# Fitting a minibinder to a Tenacibaculum glyoxalase

Let's begin with an arginine. It sits on a helix of our target, a glyoxalase from Tenacibaculum, where distant parts of the binder chain converge on it through backbone hydrogen bonds. The site also takes in a long N-terminal loop and further helical surface.

The target sequence is: MISKKDIRPELNLSSLTPDENFQNKVLRPILKLQHDILILTFKNWSTKQKIKLTDINKDNFRELLEKSFSRNIVIRNLILGITIGQFTSEEFLVYQKNASEYNRRIFTMAKQRLFDSFDEIKKDNNS

Our starting binder, with 65 residues in three helices, is: SIVSLKEIEKQFKKLADQYGLFPSDYKELYKVLMKLVKEVGGVIDKEEKEEIMDIMDEIMKEYFN

Modelled complex:
């Protein structure tokens, strides 16, 4: 028997490196800010790809996200645009110094955010 | 059936990678994972493993999404 109240110890989460700091203080907040548009963008893209989301289960939804972000340049560039468009000029200069790695991390975090929104995405298509 | 600690750690690492955790965050959440494993008694069946992983997922979602 596990209690969630007993689980919430003090977590000592920190940003130790410049890449860690950029991800946690810039990328994660932007992806959170852009939550609704990320969902709408993915749903619109899925419709254009003729992908039916109404009966998909969680395992298949995870697989869809992995394949989409690994194989489709259009959805990747849309997600990058949604994210990069919220940078200050100074943040963009930081991003440019390690763009390939930050892109990979943006896709990782966007995929997990979309996956965590599975019920939201499925419910809207059923109504 | 009994789930090994190695399997639990493998699934925890997979989950942490899905949230994009850096090593410092991974280390902090690993402490929480081990506390949960000890609270269950250290011998874990498949249902307990899934419950532990769901809890770790909720924590990661709360702090990183």
């Amino acid at each position: 028997m596990i209690s969630k109240k007993d689980i919430r110890p003090e977590l000592n989460l920190s940003s130790l490196t410049p890449d860690e700091n950029f991800q946690n203080k810039v990328l994660r907040p932007i992806l959170k800010l852009q939550h609704d548009i990320l969902i709408l963008t993915f749903k619109n893209w899925s419709t254009k790809q003729k992908i039916k989301l109404t009966d998909i289960n969680k395992d298949n939804f995870r697989e869809l996200l992995e394949k989409s972000f690994s194989r489709n340049i259009v959805i990747r560039n849309l997600i990058l645009g949604i994210t990069i468009g919220q940078f200050t000029s100074e943040e963009f200069l930081v991003y440019q110094k390690n763009a390939s790695e930050y892109n990979r991390r943006i896709f990782t975090m966007a995929k997990q955010r979309l996956f965590d929104s599975f019920d939201e995405i499925k419910k809207d298509n059923n109504s | 059936s009994i789930v090994s600690l190695k399997e639990i750690e493998k699934q925890f690492k997979k989950l942490a990678d899905q949230y994009g955790l850096f090593p410092s965050d991974y280390k902090e959440l690993y402490k929480v994972l081990m506390k949960l494993v000890k609270e269950v008694g250290g011998v874990i069946d498949k249902e307990e493993k899934e419950e532990i992983m769901d809890i770790m997922d909720e924590i990661m979602k709360e702090y990183f999404n």

The arginine is target R28. All structures and binding effects here are computed, so experiments might tell a different story. Each variant makes substitutions in the best binder so far, which I'll call the parent.

## 1. I8→L + Q18→N + G20→A

In binder helix 1, I8 has no lasting target contact, while Q18 hydrogen-bonds to target R62. In the next loop, G20 makes backbone hydrogen bonds with target Q23, R28 and R105. If we apply these substitutions, predicted binding goes up, and this becomes the parent.

N18 now rests against target Q112. A20 gives up the bond to target R28 but meets target T108 and M109. Its added methyl group plausibly improves packing, though no substitution is tested alone.

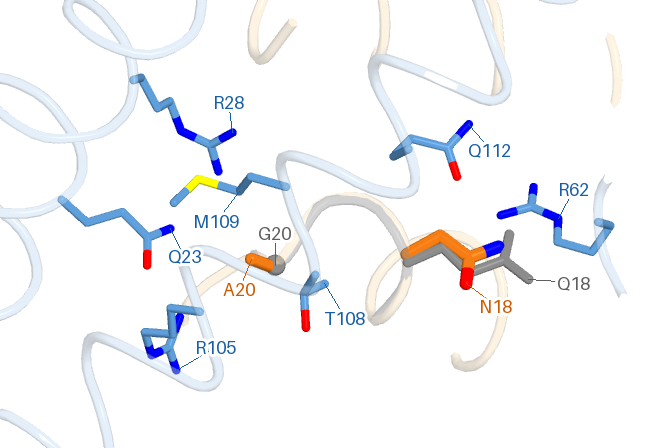
G20→A and Q18→N, with old side chains gray, new ones orange, and target residues including R62, M109 and Q112 blue. Only one of the repeated predictions is pictured each time, with dashes for its possible hydrogen bonds; only those that persist from model to model count as bonds in the text.

## 2. N18→L + S24→I + V40→L

Binder N18 touches target Q112. In helix 2, S24 hydrogen-bonds to target E20 and V40 meets target I2. Against the target, these substitutions make for a far worse predicted binder, so we keep the parent.

The variant cannot be placed reliably. Putting greasy side chains beside polar partners may be the cost.

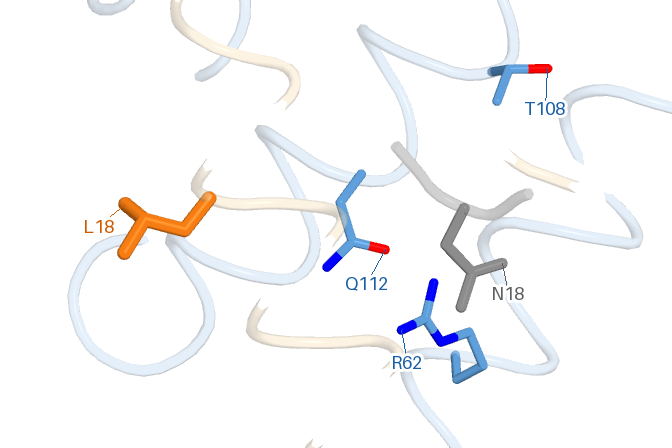
N18→L, overlaid on the parent's pose, with target R62, T108 and Q112.

## 3. F22→E + E39→Q + Y63→F

The binder's loop residue F22 lies against target D19, E20, Q23 and R105. E39 in helix 2 meets target I7, and Y63 in helix 3 meets target L11 and L13. I'd call this set a big loser for predicted binding.

No dependable arrangement emerges. I suspect repulsion between the new glutamate and target D19 and E20.

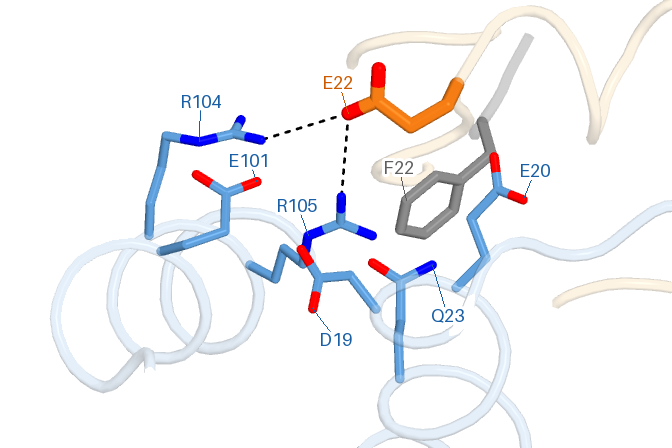
F22→E with target D19, E20, Q23 and R105.

## 4. F22→I + D25→E

Binder F22 still covers the patch around target E20, and D25 in helix 2 touches target L13. When binding is evaluated, this pair is predicted to help, and we carry both forward.

I22 keeps only the contact with target E20. E25 holds on to target L13 and adds a hydrogen bond to target N24, probably thanks to its extra methylene. Nearby, binder A20 regains its backbone bond to target R28 while letting go of target R105 and T108, which suggests that the loop settles differently.

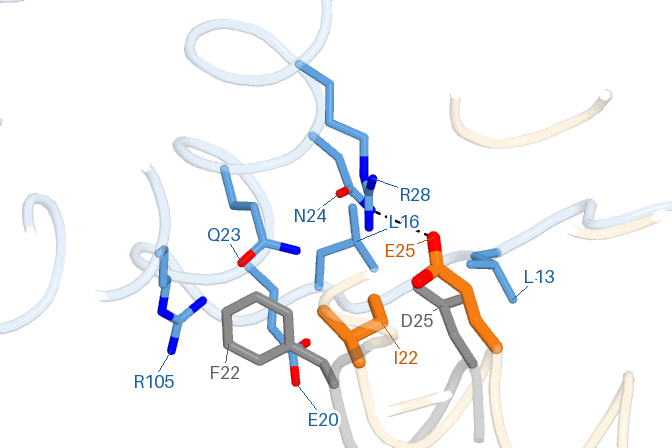
F22→I and D25→E with target L13, E20, N24 and R28.

## 5. E58→Q + I59→E

In binder helix 3, E58 forms a salt bridge with target K4, and I59 leans on target I7. Swapping in this pair is expected to leave a much weaker binder, so the parent stays.

The binding geometry is uncertain, but chemistry suggests two costs: glutamine cannot form the salt bridge, and glutamate brings charge to a hydrophobic contact.

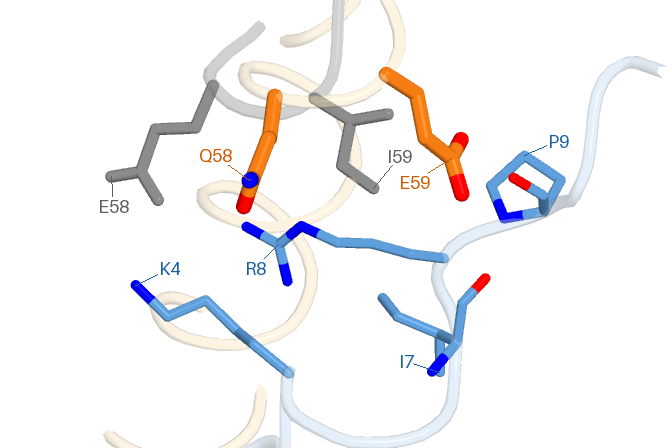
I59→E and E58→Q, overlaid on the parent's pose, with target K4, I7 and P9.

## 6. E28→R + I52→P + F64→Y

E28 in binder helix 2 meets target L11. In helix 3, I52 grazes target I2, while F64 lies against target L11 and R28, with a backbone hydrogen bond to the latter. This set is likely a major setback for predicted binding.

There are no trustworthy new contacts to read. Proline may disrupt helix 3, so we can't single out the tyrosine or arginine.

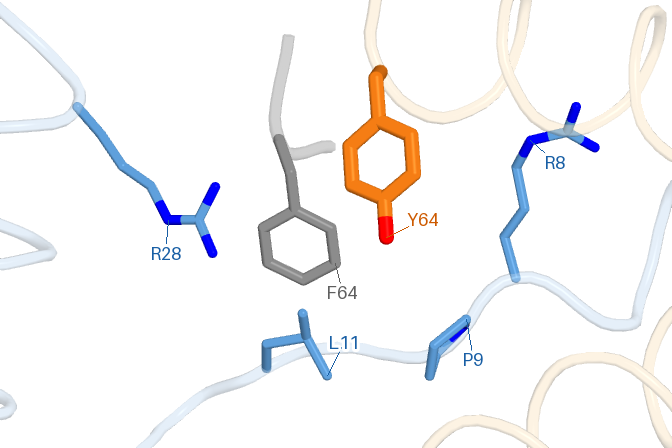
F64→Y, overlaid on the parent's pose, with target P9, L11 and R28.

## 7. I22→E + Y63→E

Binder I22 touches target E20. Y63 sits against target P9 and L11 and hydrogen-bonds to that proline's backbone. If both become glutamate, predicted binding drops steeply.

The variant finds no convincing seat. Presumably one carboxylate faces a like charge, while the other replaces a ring that covers nonpolar surface.

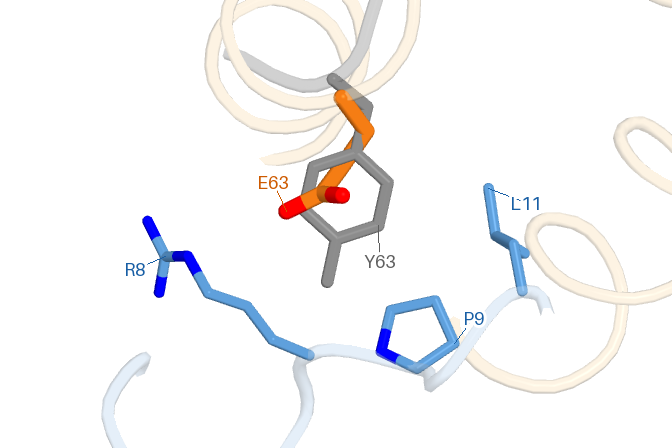
Y63→E, overlaid on the parent's pose, with target R8, P9 and L11.

## 8. E25→N + F64→A

Binder E25 reaches target L13 and N24, and F64 spans target L11 and R28. This pair makes for a much poorer binder in the prediction.

Its placement is unresolved. Both side chains get shorter, so lost reach and lost packing are reasonable guesses.

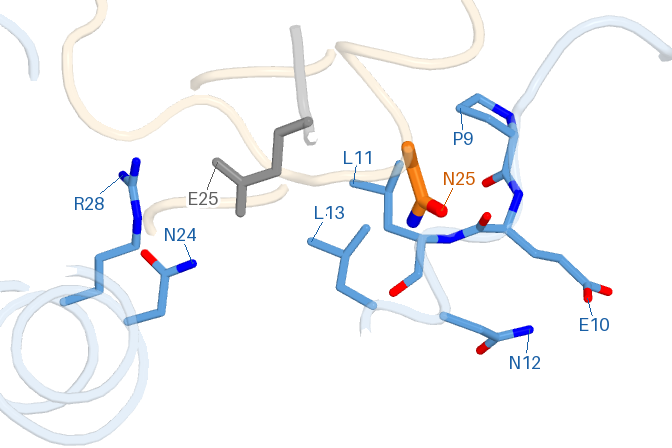
E25→N, overlaid on the parent's pose, with target L13, N24 and R28.

## 9. I22→P + E58→D + F64→V

Binder I22 meets target E20, E58 pairs with target K4, and F64 contacts target L11 and R28. I'd call this trio a heavy loser for modelled binding.

We can't say where it sits. Proline restricts the loop, aspartate shortens the salt-bridging arm, and valine covers less than a ring, so any of them could contribute.

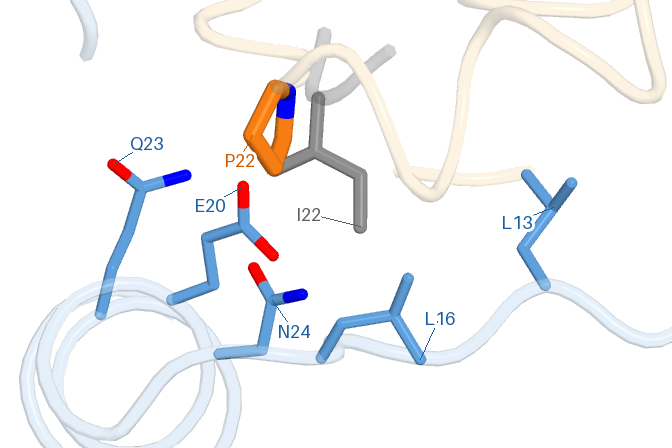
I22→P with target E20, Q23 and N24.

## 10. A20→G + E39→K + E48→L

Binder A20 touches target M109 and makes backbone bonds with target Q23 and R28. E39 skims target I2 and S3, and E48 in helix 3 has no regular partner. On evaluation, these substitutions hurt predicted binding, and the parent stands.

G20 keeps the backbone bonds but loses target M109, and binder N18 loses target Q112. K39 only brushes target D6, and L48 stays out of the interface. That fits a useful role for the alanine methyl, without isolating it.

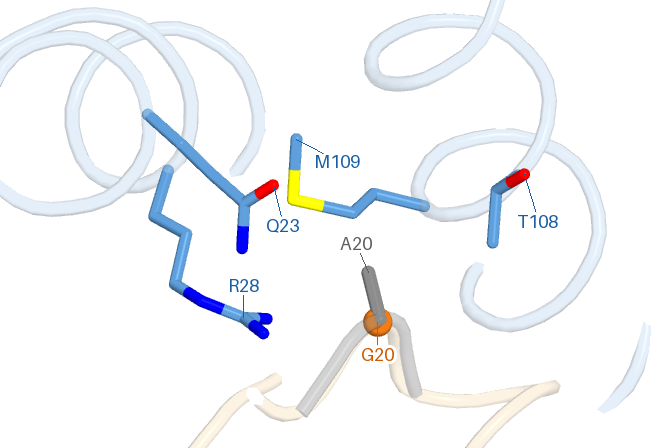
A20→G with target Q23, R28, T108 and M109.

## 11. E25→R + Y63→F

Binder E25 hydrogen-bonds to target N24, and Y63 covers target P9 and L11. Swapping in these two leaves a far weaker predicted binder.

No clear binding mode appears. Phenylalanine preserves the ring, while arginine reverses a charge in the neighborhood of target R28. I lean toward that reversal as the cause, but the lost hydroxyl could matter too.

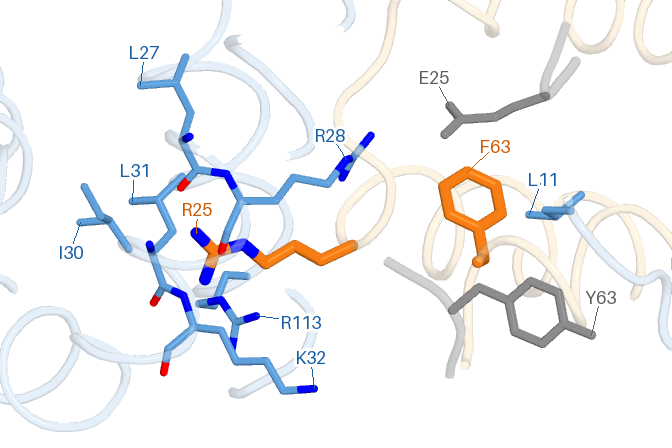
Y63→F and E25→R, overlaid on the parent's pose, with target L11, R28 and K32.

## 12. P23→E + S24→T

At the start of binder helix 2, P23 lightly touches target E20, and S24 grazes target L13 and L16. By prediction, this pair is likely a severe setback.

Such faint contacts don't explain it, and the variant's position is unreliable. Perhaps proline shapes the turn into the helix, or glutamate is repelled by target E20.

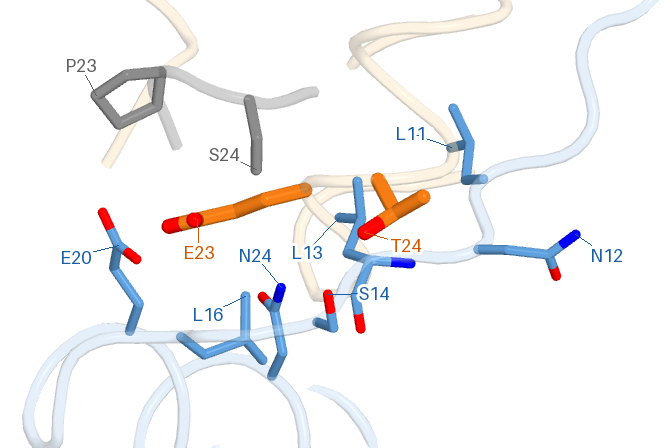
P23→E and S24→T, overlaid on the parent's pose, with target L13, L16 and E20.

## 13. L21→P + L29→F + K61→M

The binder's loop residue L21 brushes target R28, L29 in helix 2 meets target P9, and K61 in helix 3 lies against target D116. If we apply all three, computed binding falls sharply.

Without a settled complex, I can only suggest a distorted loop, crowding by the larger ring, or the loss of a positive charge beside an aspartate.

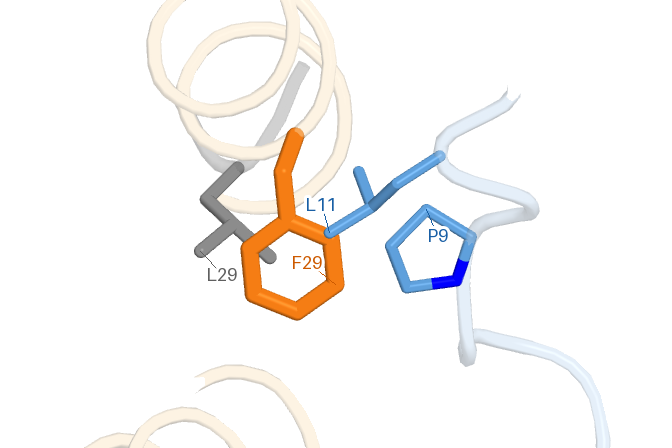
L29→F, overlaid on the parent's pose, with target P9 and L11.

## 14. E25→S + Y63→M + F64→D

Binder E25 engages target L13 and N24, while Y63 and F64 together cover target P9, L11 and R28. Against this target, the set makes for a far worse modelled binder.

Its docking is doubtful. Removing both rings probably strips away hydrophobic packing, and serine may be too short to reach target N24.

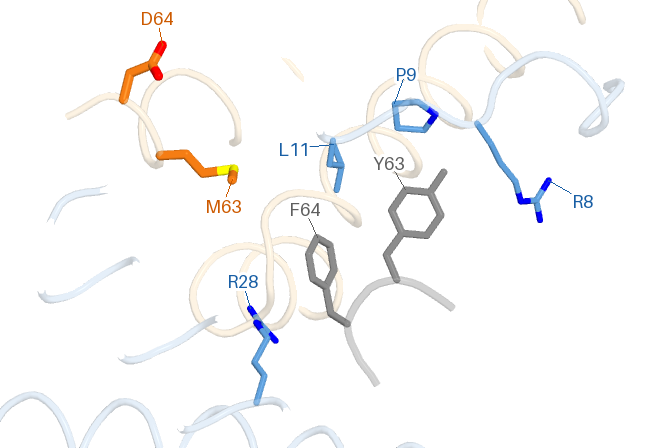
F64→D and Y63→M, overlaid on the parent's pose, with target P9, L11 and R28.

## 15. I22→T + S24→K

Binder I22 rests on target E20, and S24 just reaches target L13 and L16. I'd call this pair a loser for predicted binding.

T22 still meets target E20, K24 only skims target S14, and binder I59 gains target P9. These contacts offer no clear explanation for the decline.

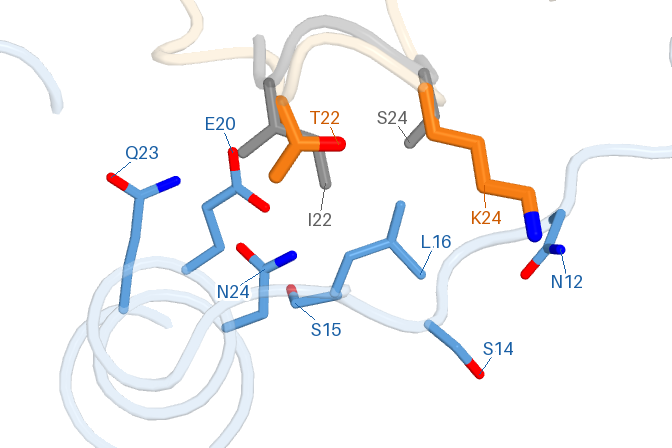
I22→T and S24→K with target S14, L16 and E20.

## 16. N18→T + I55→M + F64→W

Binder N18 touches target Q112, I55 in helix 3 meets target I2 and K4, and F64 meets target L11 and R28. Evaluated together, these substitutions badly hurt predicted binding.

The new interface is undetermined. Tryptophan may be too bulky here, although the other substitutions also alter contacting residues.

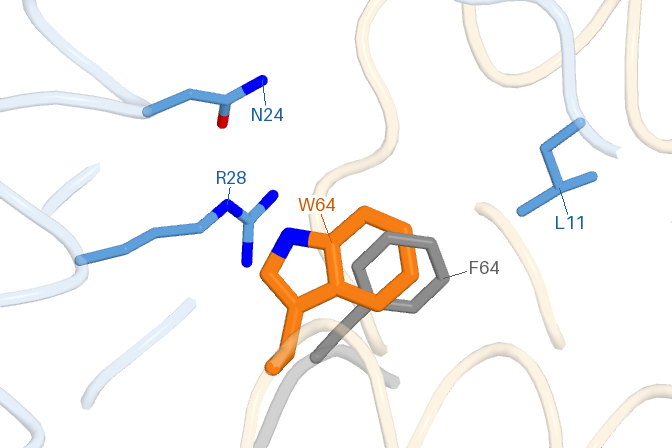
F64→W with target L11, N24 and R28.

## 17. E51→F + Y63→I + F64→Q

E51 in binder helix 3 touches target I2 and hydrogen-bonds to its backbone. Y63 and F64 share target L11. Swapping in this trio is predicted to weaken binding greatly.

No credible placement results. Phenylalanine's side chain cannot make that hydrogen bond, and losing both rings at the helix's end probably adds to the damage.

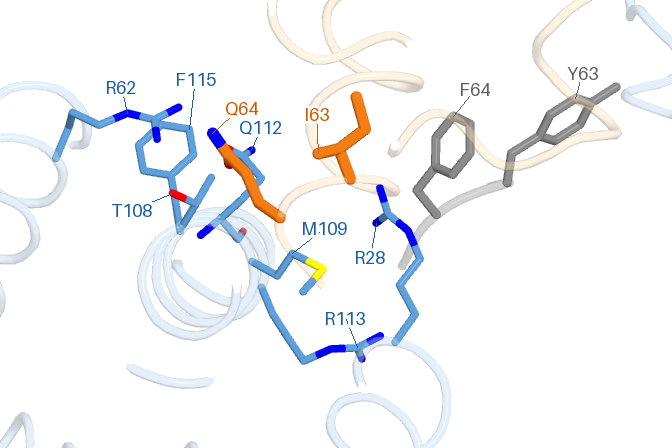
F64→Q and Y63→I, overlaid on the parent's pose, with target R28, M109, Q112 and R113.

## 18. S24→Q + E39→Q

Near opposite ends of binder helix 2, S24 grazes target L13 and L16, and E39 grazes target I2 and S3. This pair is likely an improvement in predicted binding, and we keep it.

Q24 lies against target L13 and hydrogen-bonds to the backbone of target S14. Q39 meets target S3 and bonds to its backbone. Binder E28 gains target E10 and I59 gains target P9, although Y63 loses its hydrogen bond to that proline. Glutamine's long, neutral side chain seems suited to exposed loop backbone. E39→Q also appears in variant 3, which suggests that its companions there cause that loss.

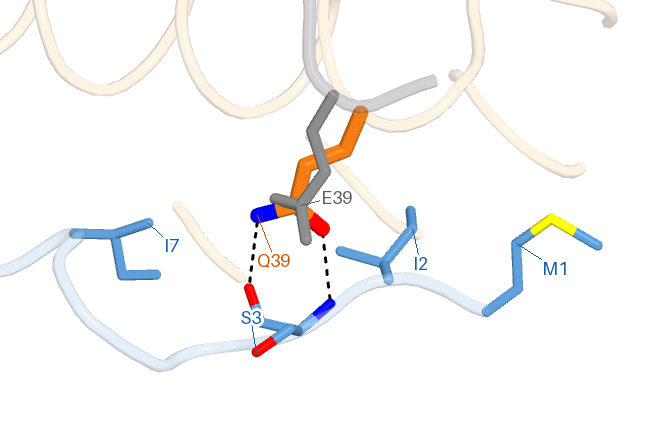
E39→Q with target M1, I2, S3 and I7.

## What this target wants

The best design overall is: SIVSLKELEKQFKKLADNYALIPQEYKELYKVLMKLVKQVGGVIDKEEKEEIMDIMDEIMKEYFN

It carries I8→L + Q18→N + G20→A + F22→I + S24→Q + D25→E + E39→Q. Its interface is confidently modelled, and its predicted binding is far better than the starting design's.

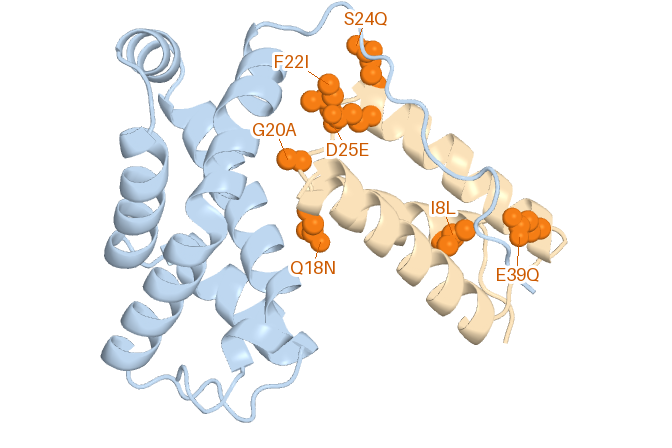
The final complex, with the target pale blue, the binder pale orange, and side chains that differ from the start as orange spheres.

Along the target's N-terminal loop, the predictions favor hydrophobic cover. Binder L29, V32, L36, V40, I52, I55 and I59 line target I2, I7 and P9, and the rings of binder Y63 and F64 meet target L11. Around that strip they favor long polar side chains: binder Q24 and Q39 for the target's backbone, E25 for target N24, and E58 for target K4.

Against the target's helices, they favor a small alanine at binder position 20, whose backbone joins those of Y19 and F64 in engaging target R28. Binder N18 and Y19 meet target Q112, and I22 meets target E20.

They disfavor glutamate at binder position 22, charges in the hydrophobic strip, new prolines in the first loop or helix 3, and replacement of binder Y63 or F64. Because the substitutions always come in groups, each of these preferences remains an inference.